The target is an arthropod RCC1-like G exchanging factor-like protein: MSVVVCGQDHTLFLTASGKVYSCGWSADGQTGLGHYNNQFEPSLVKGDIEGEKIVQLSCAADCVLAVSDKGDVFGWGNSEYSQLNSATDLQQINIPKKLNLGLGKITQVAAGGTMCVVVNEKGSVYVWGYGILGQGPNVSSSKIPVLLPEPLFGLNEFNPDAKVVQLACGLSHFAAVTNKFHLYMWGRNRDDCLGLGKNHGDQFFPFKIAVPAEVLKVSCGVDHTAVLCRAFA

The starting binder is a nanobody, numbered sequentially along its chain: QVQLVESGGGLVQAGGSLRLSCGASGTDLSNQYAGWYRQASGKQRELVASIYHEDSIEYADSVKGRFTISRDNAKNTVYLQMNSLKPEDTAVYYCKANIVIDYIKYTYWGQGTQVTVSS

Predicted structure:
């Protein structure tokens, strides 16, 4: 097993060969095993990911997104906020389905409690679902992927090749790391999980976070954020 | 404290009707996801019907045309009207609600109510 990903009440295991195993609570089908019962032992997840090499998984609650080495996106579990509507009209699915997003090759995915975020090979970030989408305080839902403008992630005349290369999320907050090693965050700022300092509210647009080092990787818990930085040398 | 309590189950003859109720306390179900699931003895739990904000309603194929989900926001209650009941509908019926507060989702289940359809 190469990576462990934990939802709210279930666990996913990504192997080096790109296979996915799961166990745990599956009331919304989030184990992806073709049923809705508790799964006590890790079991191979099949469906549309059978024969695929999965390179990244994301789940903070009960909606799972996966991306293959070919840049194809798959989803299963909860879809009551239209997270999986590109593959199903159902409010949940218990087996992986390919999401035909029409956004080119996807390189990273993030699945929060009620929203989804993807980034394609060009570094374009798309959001959908329900919550703080990054589109301002007056937009709280979208049934279809919506582009967050690239300048919000540092694309400008001084950084003309800047692009998002990594996504992570908690239940209601999201993080992006660029090829320039900058960290951007948006969403609910519970217990200062956005790294903005005291007395800041929720962030309705992606905001660059002042980290005094180059950010290589980001990981999020429910209301915490951790970063791996390059050492000074 | 959030609690979901199912009621209205019981024994009924094939072809009969029952209405299940799921009452919520400690939270407001208005515009929130609620669903009815069932689990027959020795089988997997399955979605029967669900309702969420935006008038989205879903039914399992096996109950379409016979079951109706609805909600009464004033009573903070979700209903499942079950008509033309068949022995295959025998199961424990569970209410589920997903409650989003301040962009955080919380999931709750009731304890279940038994429905038995005699042939």
């Amino acid at each position: 097993m190469s990576v462990v990903v934990c939802g709210q009440d279930h666990t996913l295991f990504l192997t080096a060969s790109g296979k996915v195993y799961s166990c745990g609570w599956s009331a919304d089908g989030q184990t992806g095993l073709g049923h809705y019962n508790n799964q006590f032992e890790p079991s191979l997840v099949k469906g549309d990911i059978e024969g695929e090499k999965i390179v990244q998984l994301s789940c903070a609650a009960d909606c799972v997104l996966a991306v293959s080495d070919k840049g194809d996106v798959f989803g299963w579990g909860n879809s009551e906020y239209s997270q999986l509507n590109s593959a199903t009209d159902l409010q949940q699915i218990n087996i992986p389905k390919k999401l035909n997003l029409g956004l080119g090759k996807i390189t990273q995915v993030a699945a929060g409690g009620t929203m989804c975020v993807v980034v394609n090979e060009k570094g374009s970030v798309y959001v959908w679902g329900y919550g703080i989408l990054g589109q301002g305080p007056n937009v709280s839902s979208s049934k279809i992927p919506v582009l967050l403008p690239e300048p919000l992630f540092g694309l400008n005349e001084f950084n003309p090749d800047a692009k998002v290369v990594q996504l992570a999320c908690g239940l209601s907050h999201f993080a992006a790391v660029t090829n320039k090693f900058h960290l951007y965050m948006w969403g609910r700022n519970r217990d200062d999980c956005l790294g903005l300092g005291k007395n800041h509210g929720d962030q309705f647009f992606p905001f660059k976070i002042a980290v005094p080092a180059e950010v290589l990787k980001v990981s999020c818990g429910v209301d915490h954020t951790a970063v791996l930085c390059r050492a000074f040398a | 404290q959030v609690q979901l309590v199912e009621s209205g189950g019981g024994l009924v003859q094939a072809g009969g009707s029952l209405r299940l109720s799921c009452g919520a306390s400690g939270t407001d179900l208005s515009n929130q996801y609620a669903g009815w699931y069932r689990q027959a003895s020795g089988k997997q739990r399955e979605l029967v019907a669900s309702i969420y904000h935006e008038d989205s309603i879903e039914y399992a194929d096996s109950v379409k045309g016979r079951f109706t989900i609805s909600r009464d926001n004033a009573k903070n209650t979700v209903y499942l009207q079950m008509n033309s009941l068949k022995p295959e509908d025998t199961a424990v019926y569970y209410c589920k609600a997903n409650i989003v507060i301040d962009y955080i989702k919380y999931t709750y289940w009731g304890q279940g109510t038994q429905v038995t359809v005699s042939s």

All structures and binding effects described here are computed predictions, not measurements.

The first mutant combines H53→W in CDR2 with K105→L in CDR3. Binder H53 has no stable partner, while K105 forms a salt bridge with target D62 and rests against target Y81. The pair is predicted to weaken binding, so the starting design remains the baseline. No reliable bound arrangement emerges. Losing the salt bridge is a plausible cause, but the bulky tryptophan could also contribute.

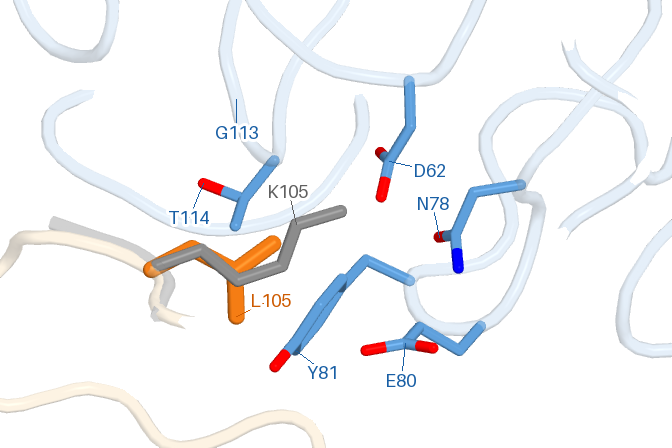
K105→L overlaid on the earlier design's pose near target D62 and Y81, with the old side chain gray, the new one orange and target residues blue. These views use one predicted model apiece and draw its polar contacts as dashes; the text follows the consensus of the predictions, so the two can differ.

S56→Q lengthens a CDR2 serine that hydrogen-bonds to target Q91. Predicted binding is essentially unchanged, and the baseline stays. The glutamine has a backbone hydrogen bond with that same residue, while binder Y103 loses contact with target R188. The longer side chain seems to add little.

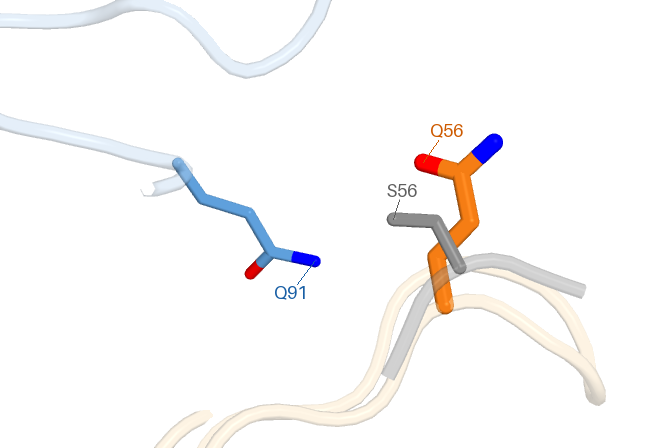
S56→Q beside target Q91.

Next come I57→V and Y103→H. Binder I57, in CDR2, makes no lasting contact, whereas Y103, in CDR3, lies against target Y130, G131, I132 and R188. This mutant is predicted to weaken binding and is set aside. Its placement on the target is uncertain. Histidine may cover this largely nonpolar patch less well, though the two mutations cannot be separated here.

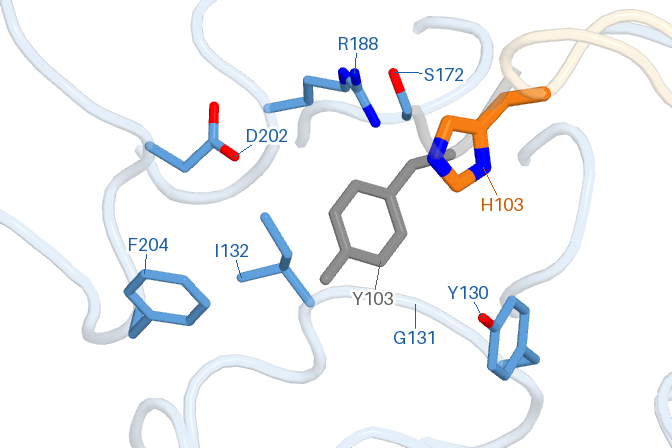
Y103→H near target Y130, G131, I132 and R188.

S56→K puts a lysine in place of the serine bonded to target Q91. It is predicted to strengthen binding and becomes the baseline. The lysine both makes a backbone hydrogen bond with target Q91 and lies against it, although binder Y103 again loses target R188. That added packing, which glutamine did not provide, may explain the gain.

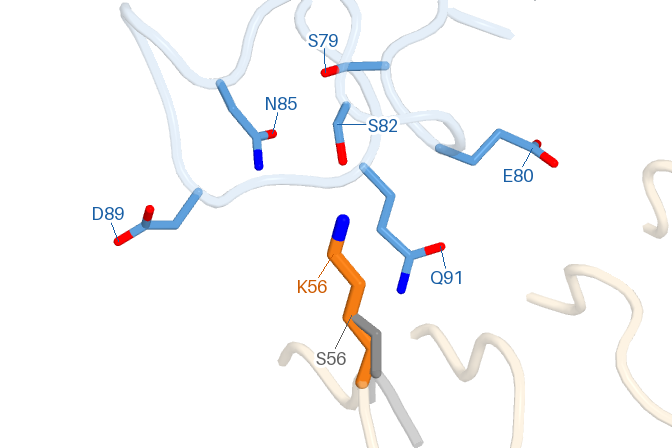
S56→K near target E80, D89 and Q91.

Y103→H now appears alone, replacing the ring that covers target Y130, G131 and I132. The prediction is weaker binding, so tyrosine stays. With no trustworthy pose, new contacts cannot be assigned. In this background at least, the smaller, more polar ring seems a poorer match for the patch.

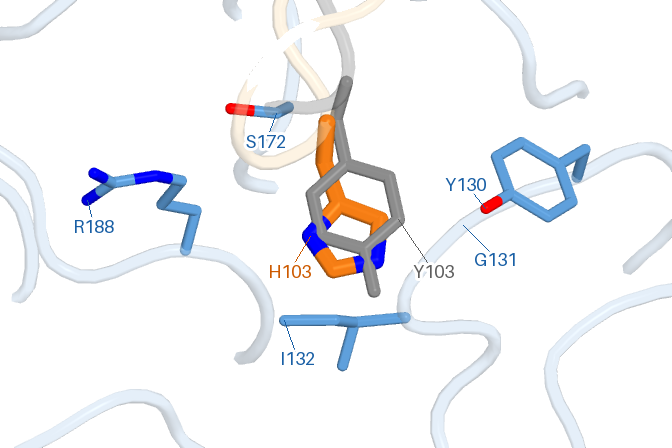
Y103→H with target Y130, G131, I132, S172 and R188.

Y52→N removes a CDR2 ring that, in the current baseline, leans on target Y81. Binding is predicted to strengthen, and the mutation is kept. The asparagine touches and hydrogen-bonds to target Q91, against which binder K56 no longer packs. Binder H53 now meets target Y81, binder E54 forms a salt bridge with target K143, and binder Y103 regains target R188. A smaller residue may let the whole loop settle more favorably.

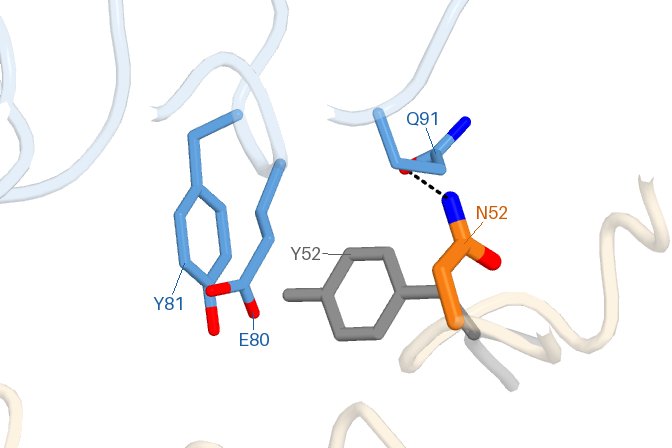
Y52→N among target E80, Y81 and Q91.

The next mutant pairs Y33→V with Y103→H. Binder Y33, in CDR1, touches target E80 and Q91 and hydrogen-bonds to Q92; binder Y103 covers target Y130, G131, I132 and R188. Predicted binding hardly moves, and both tyrosines stay. Valine contacts target E80 and Y81, while histidine retains only target I132 and R188. Binder N52 loses target Q91, but framework residues Y37, Q44 and L47 gain contacts with target D28, Y36 and Q92, respectively. These may offset the losses, suggesting that histidine's cost depends on its surroundings.

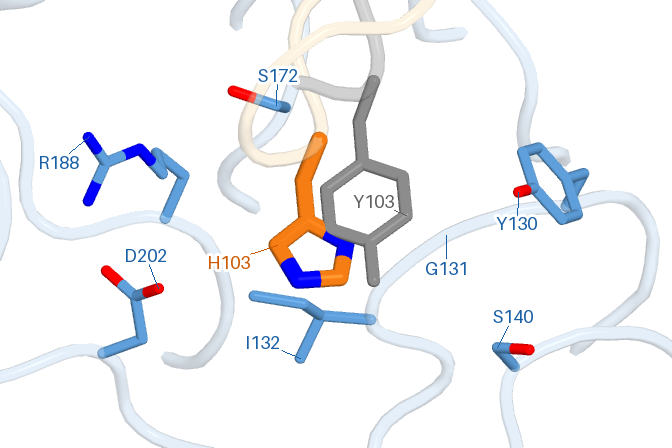
Y103→H beside target Y130, I132 and R188.

E58→D and I104→T shrink two side chains. Binder E58, in CDR2, touches target L90 and hydrogen-bonds to Q91, and binder I104, in CDR3, rests on target L171 and R190. Together they are predicted to strengthen binding, and both enter the baseline. Aspartate keeps the hydrogen bonds and adds packing against target Q91, while threonine only grazes the isoleucine's partners. Binder K105 gains a hydrogen bond to the backbone of target G113, and binder K96 loses one to target Q92. A snugger fit for the shorter acid is plausible, but neither mutation is tested alone.

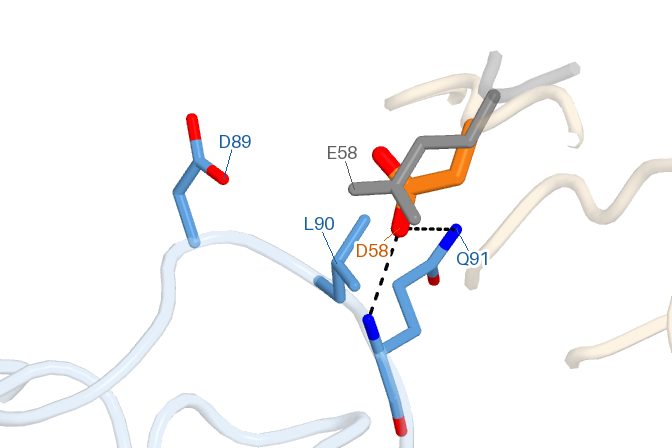
E58→D next to target D89, L90 and Q91.

Y33→E comes with K96→H. The tyrosine contacts target E80, Q91 and Q92, and the CDR3 lysine forms a salt bridge with target D28 and a hydrogen bond to the backbone of target A27. Binding is predicted to weaken sharply, and neither is kept. Despite a backbone hydrogen bond with target E80, the glutamate brings negative charge close to both that acid and target D28. Histidine merely touches target A27, and binder N98 and K105 lose their bonds to target E80. Adding an acid while removing a positive charge probably makes this acidic region repulsive.

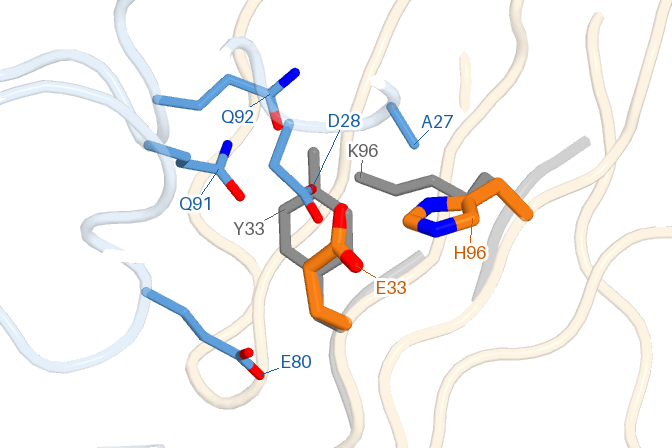
Y33→E and K96→H near target A27, D28 and E80.

Y103→W enlarges the ring lying on target Y130, G131 and I132. No appreciable change in binding is predicted, so the baseline holds. Tryptophan keeps those contacts and also reaches target S140 and R188, which suggests that covering more surface is not enough by itself.

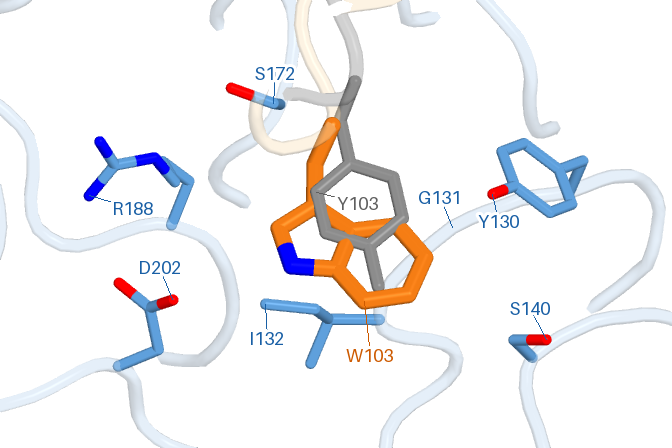
Y103→W with target Y130, I132, S140 and R188.

Y33→R and Y103→L replace the tyrosine at target E80, Q91 and Q92 and the one at target Y130, G131 and I132. This combination is predicted to strengthen binding and is carried forward. Arginine keeps the old partners, adding a salt bridge to target D28 and a hydrogen bond to target Q91. Leucine covers the old patch plus target S172 and R188. Binder N52 loses its hydrogen bond to target Q91, and binder N98 lets go of target E80. Better charge matching, a better nonpolar fit, or both could be responsible.

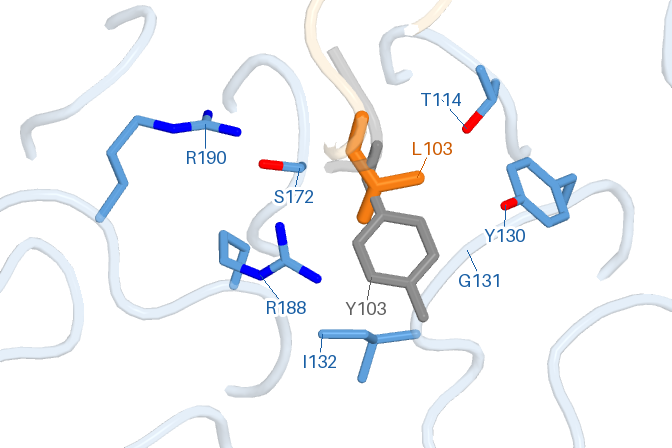
Y103→L among target Y130, G131, I132, S172 and R188.

S50→A and L103→R alter a CDR2 serine hydrogen-bonded to target Q91 and the leucine spanning target Y130, G131, I132, S172 and R188. A large weakening of binding is predicted, and the mutant is dropped. Both new residues make only glancing contact, and binder R33 stops packing against target Q91. Alanine lacks the bonding hydroxyl, and arginine brings charge to a largely nonpolar patch near target R188; either could be costly.

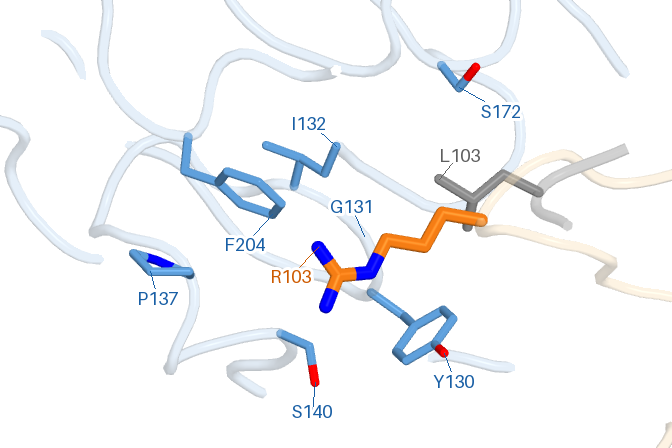
L103→R near target Y130, G131, I132, S140 and S172.

E54→K reverses the charge of the CDR2 glutamate paired with target K143. This single mutation is predicted to weaken binding greatly, so glutamate stays. The lysine finds no stable partner. The likely explanation is the lost salt bridge, perhaps compounded by repulsion between the lysines.

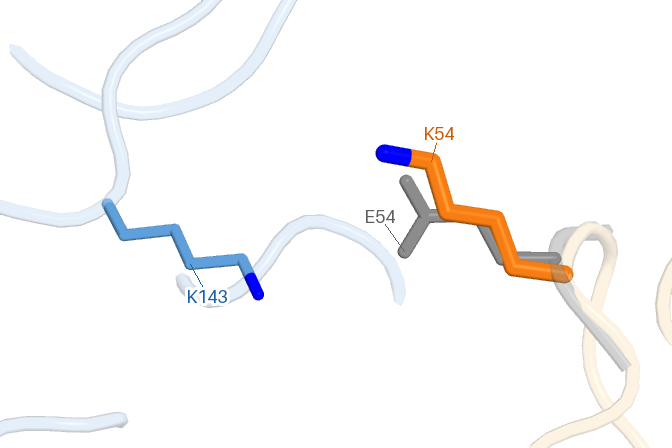
E54→K and target K143.

R33→N shortens the arginine that engages target D28, E80, Q91 and Q92. Predicted binding is about level, and the baseline keeps arginine. Asparagine hydrogen-bonds to target E80 and Y81. Binder N98 regains target E80 as binder K105 loses it, and binder N52 gains a backbone hydrogen bond with target Q91. This rearranged network apparently compensates, so a positive charge here seems optional.

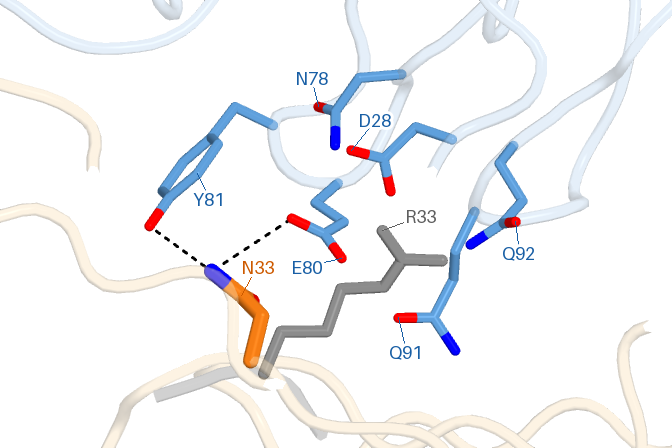
R33→N near target D28, E80, Y81 and Q91.

K96→V with N98→K moves a lysine along CDR3. Binder K96 bonds to the backbone of target A27 and pairs with target D28, which also accepts a hydrogen bond from binder N98. The move is predicted to weaken binding severely and is not adopted. Valine makes no lasting contact, while the new lysine takes over target A27 and D28 and reaches Q92. Since the salt bridge is replaced, the contacts do not readily explain so large a loss.

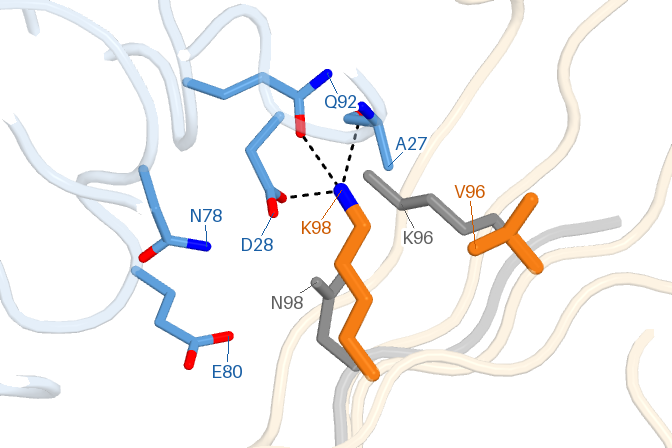
K96→V and N98→K near target A27, D28 and Q92.

D58→E and T107→I change the aspartate against target L90 and Q91 and a CDR3 threonine resting on target W25. Binding is predicted to weaken, leaving the baseline in place. Glutamate keeps the packing and the bond to the backbone of target Q91 but loses the bond to its side chain. Isoleucine only brushes target W25, A27, D28 and D62. Either the lost bond or a nonpolar group beside two acids could account for the decline.

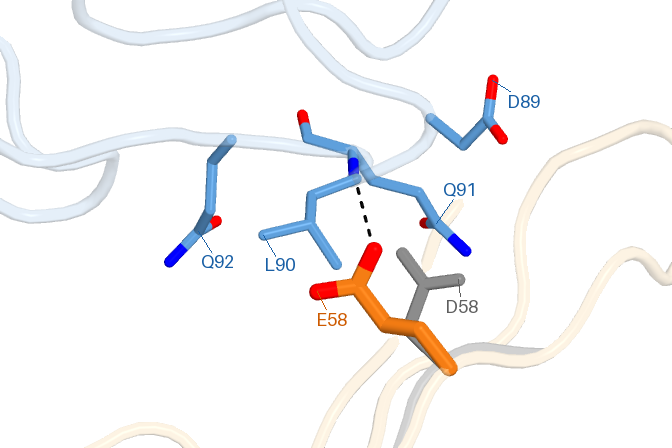
D58→E beside target L90 and Q91.

The best design overall carries Y33→R, Y52→N, S56→K, E58→D, Y103→L and I104→T. Its interface is confidently modelled, and it is predicted to bind far more strongly than the starting nanobody.

Its sequence is: QVQLVESGGGLVQAGGSLRLSCGASGTDLSNQRAGWYRQASGKQRELVASINHEDKIDYADSVKGRFTISRDNAKNTVYLQMNSLKPEDTAVYYCKANIVIDLTKYTYWGQGTQVTVSS

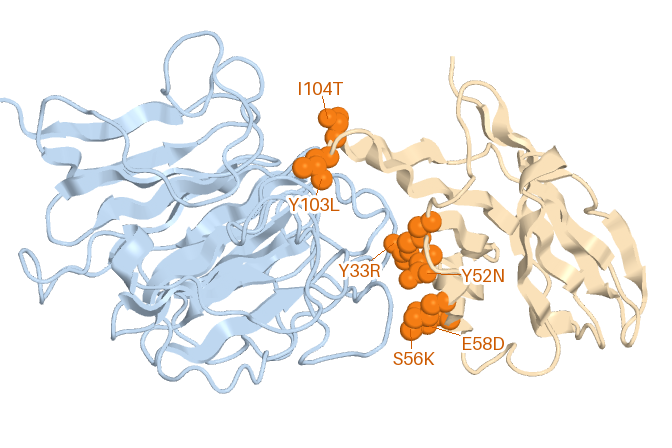
The final complex, with the target pale blue, the binder pale orange and side chains that differ from the start as orange spheres.

The predictions favor a binder that matches this target's charges locally. Binder K96 and K105 face the target acids D28, D62 and E80, while binder E54 and D102 pair with target K143 and R188. The evidence is clearest for E54, whose reversal is tested alone. Binder position 33 accepts arginine or asparagine, both able to donate hydrogen bonds to the acidic region.

Around target Q91, the predictions favor short polar side chains at binder positions 50, 52 and 58, with lysine at 56. Against target Y130, G131 and I132, they favor an uncharged, hydrophobic residue at binder position 103: leucine in the best design, with tyrosine and tryptophan also accommodated. The framework contributes too, with binder Y37 on target Y36 and Q92 and binder W109 on target W25 and A27, although neither is varied.

The predictions argue against a positive charge at binder position 54. Less certainly, because the evidence comes from paired mutations, they also disfavor an acid at 33, arginine at 103, and removing the hydroxyl at 50 or the lysines at 96 and 105.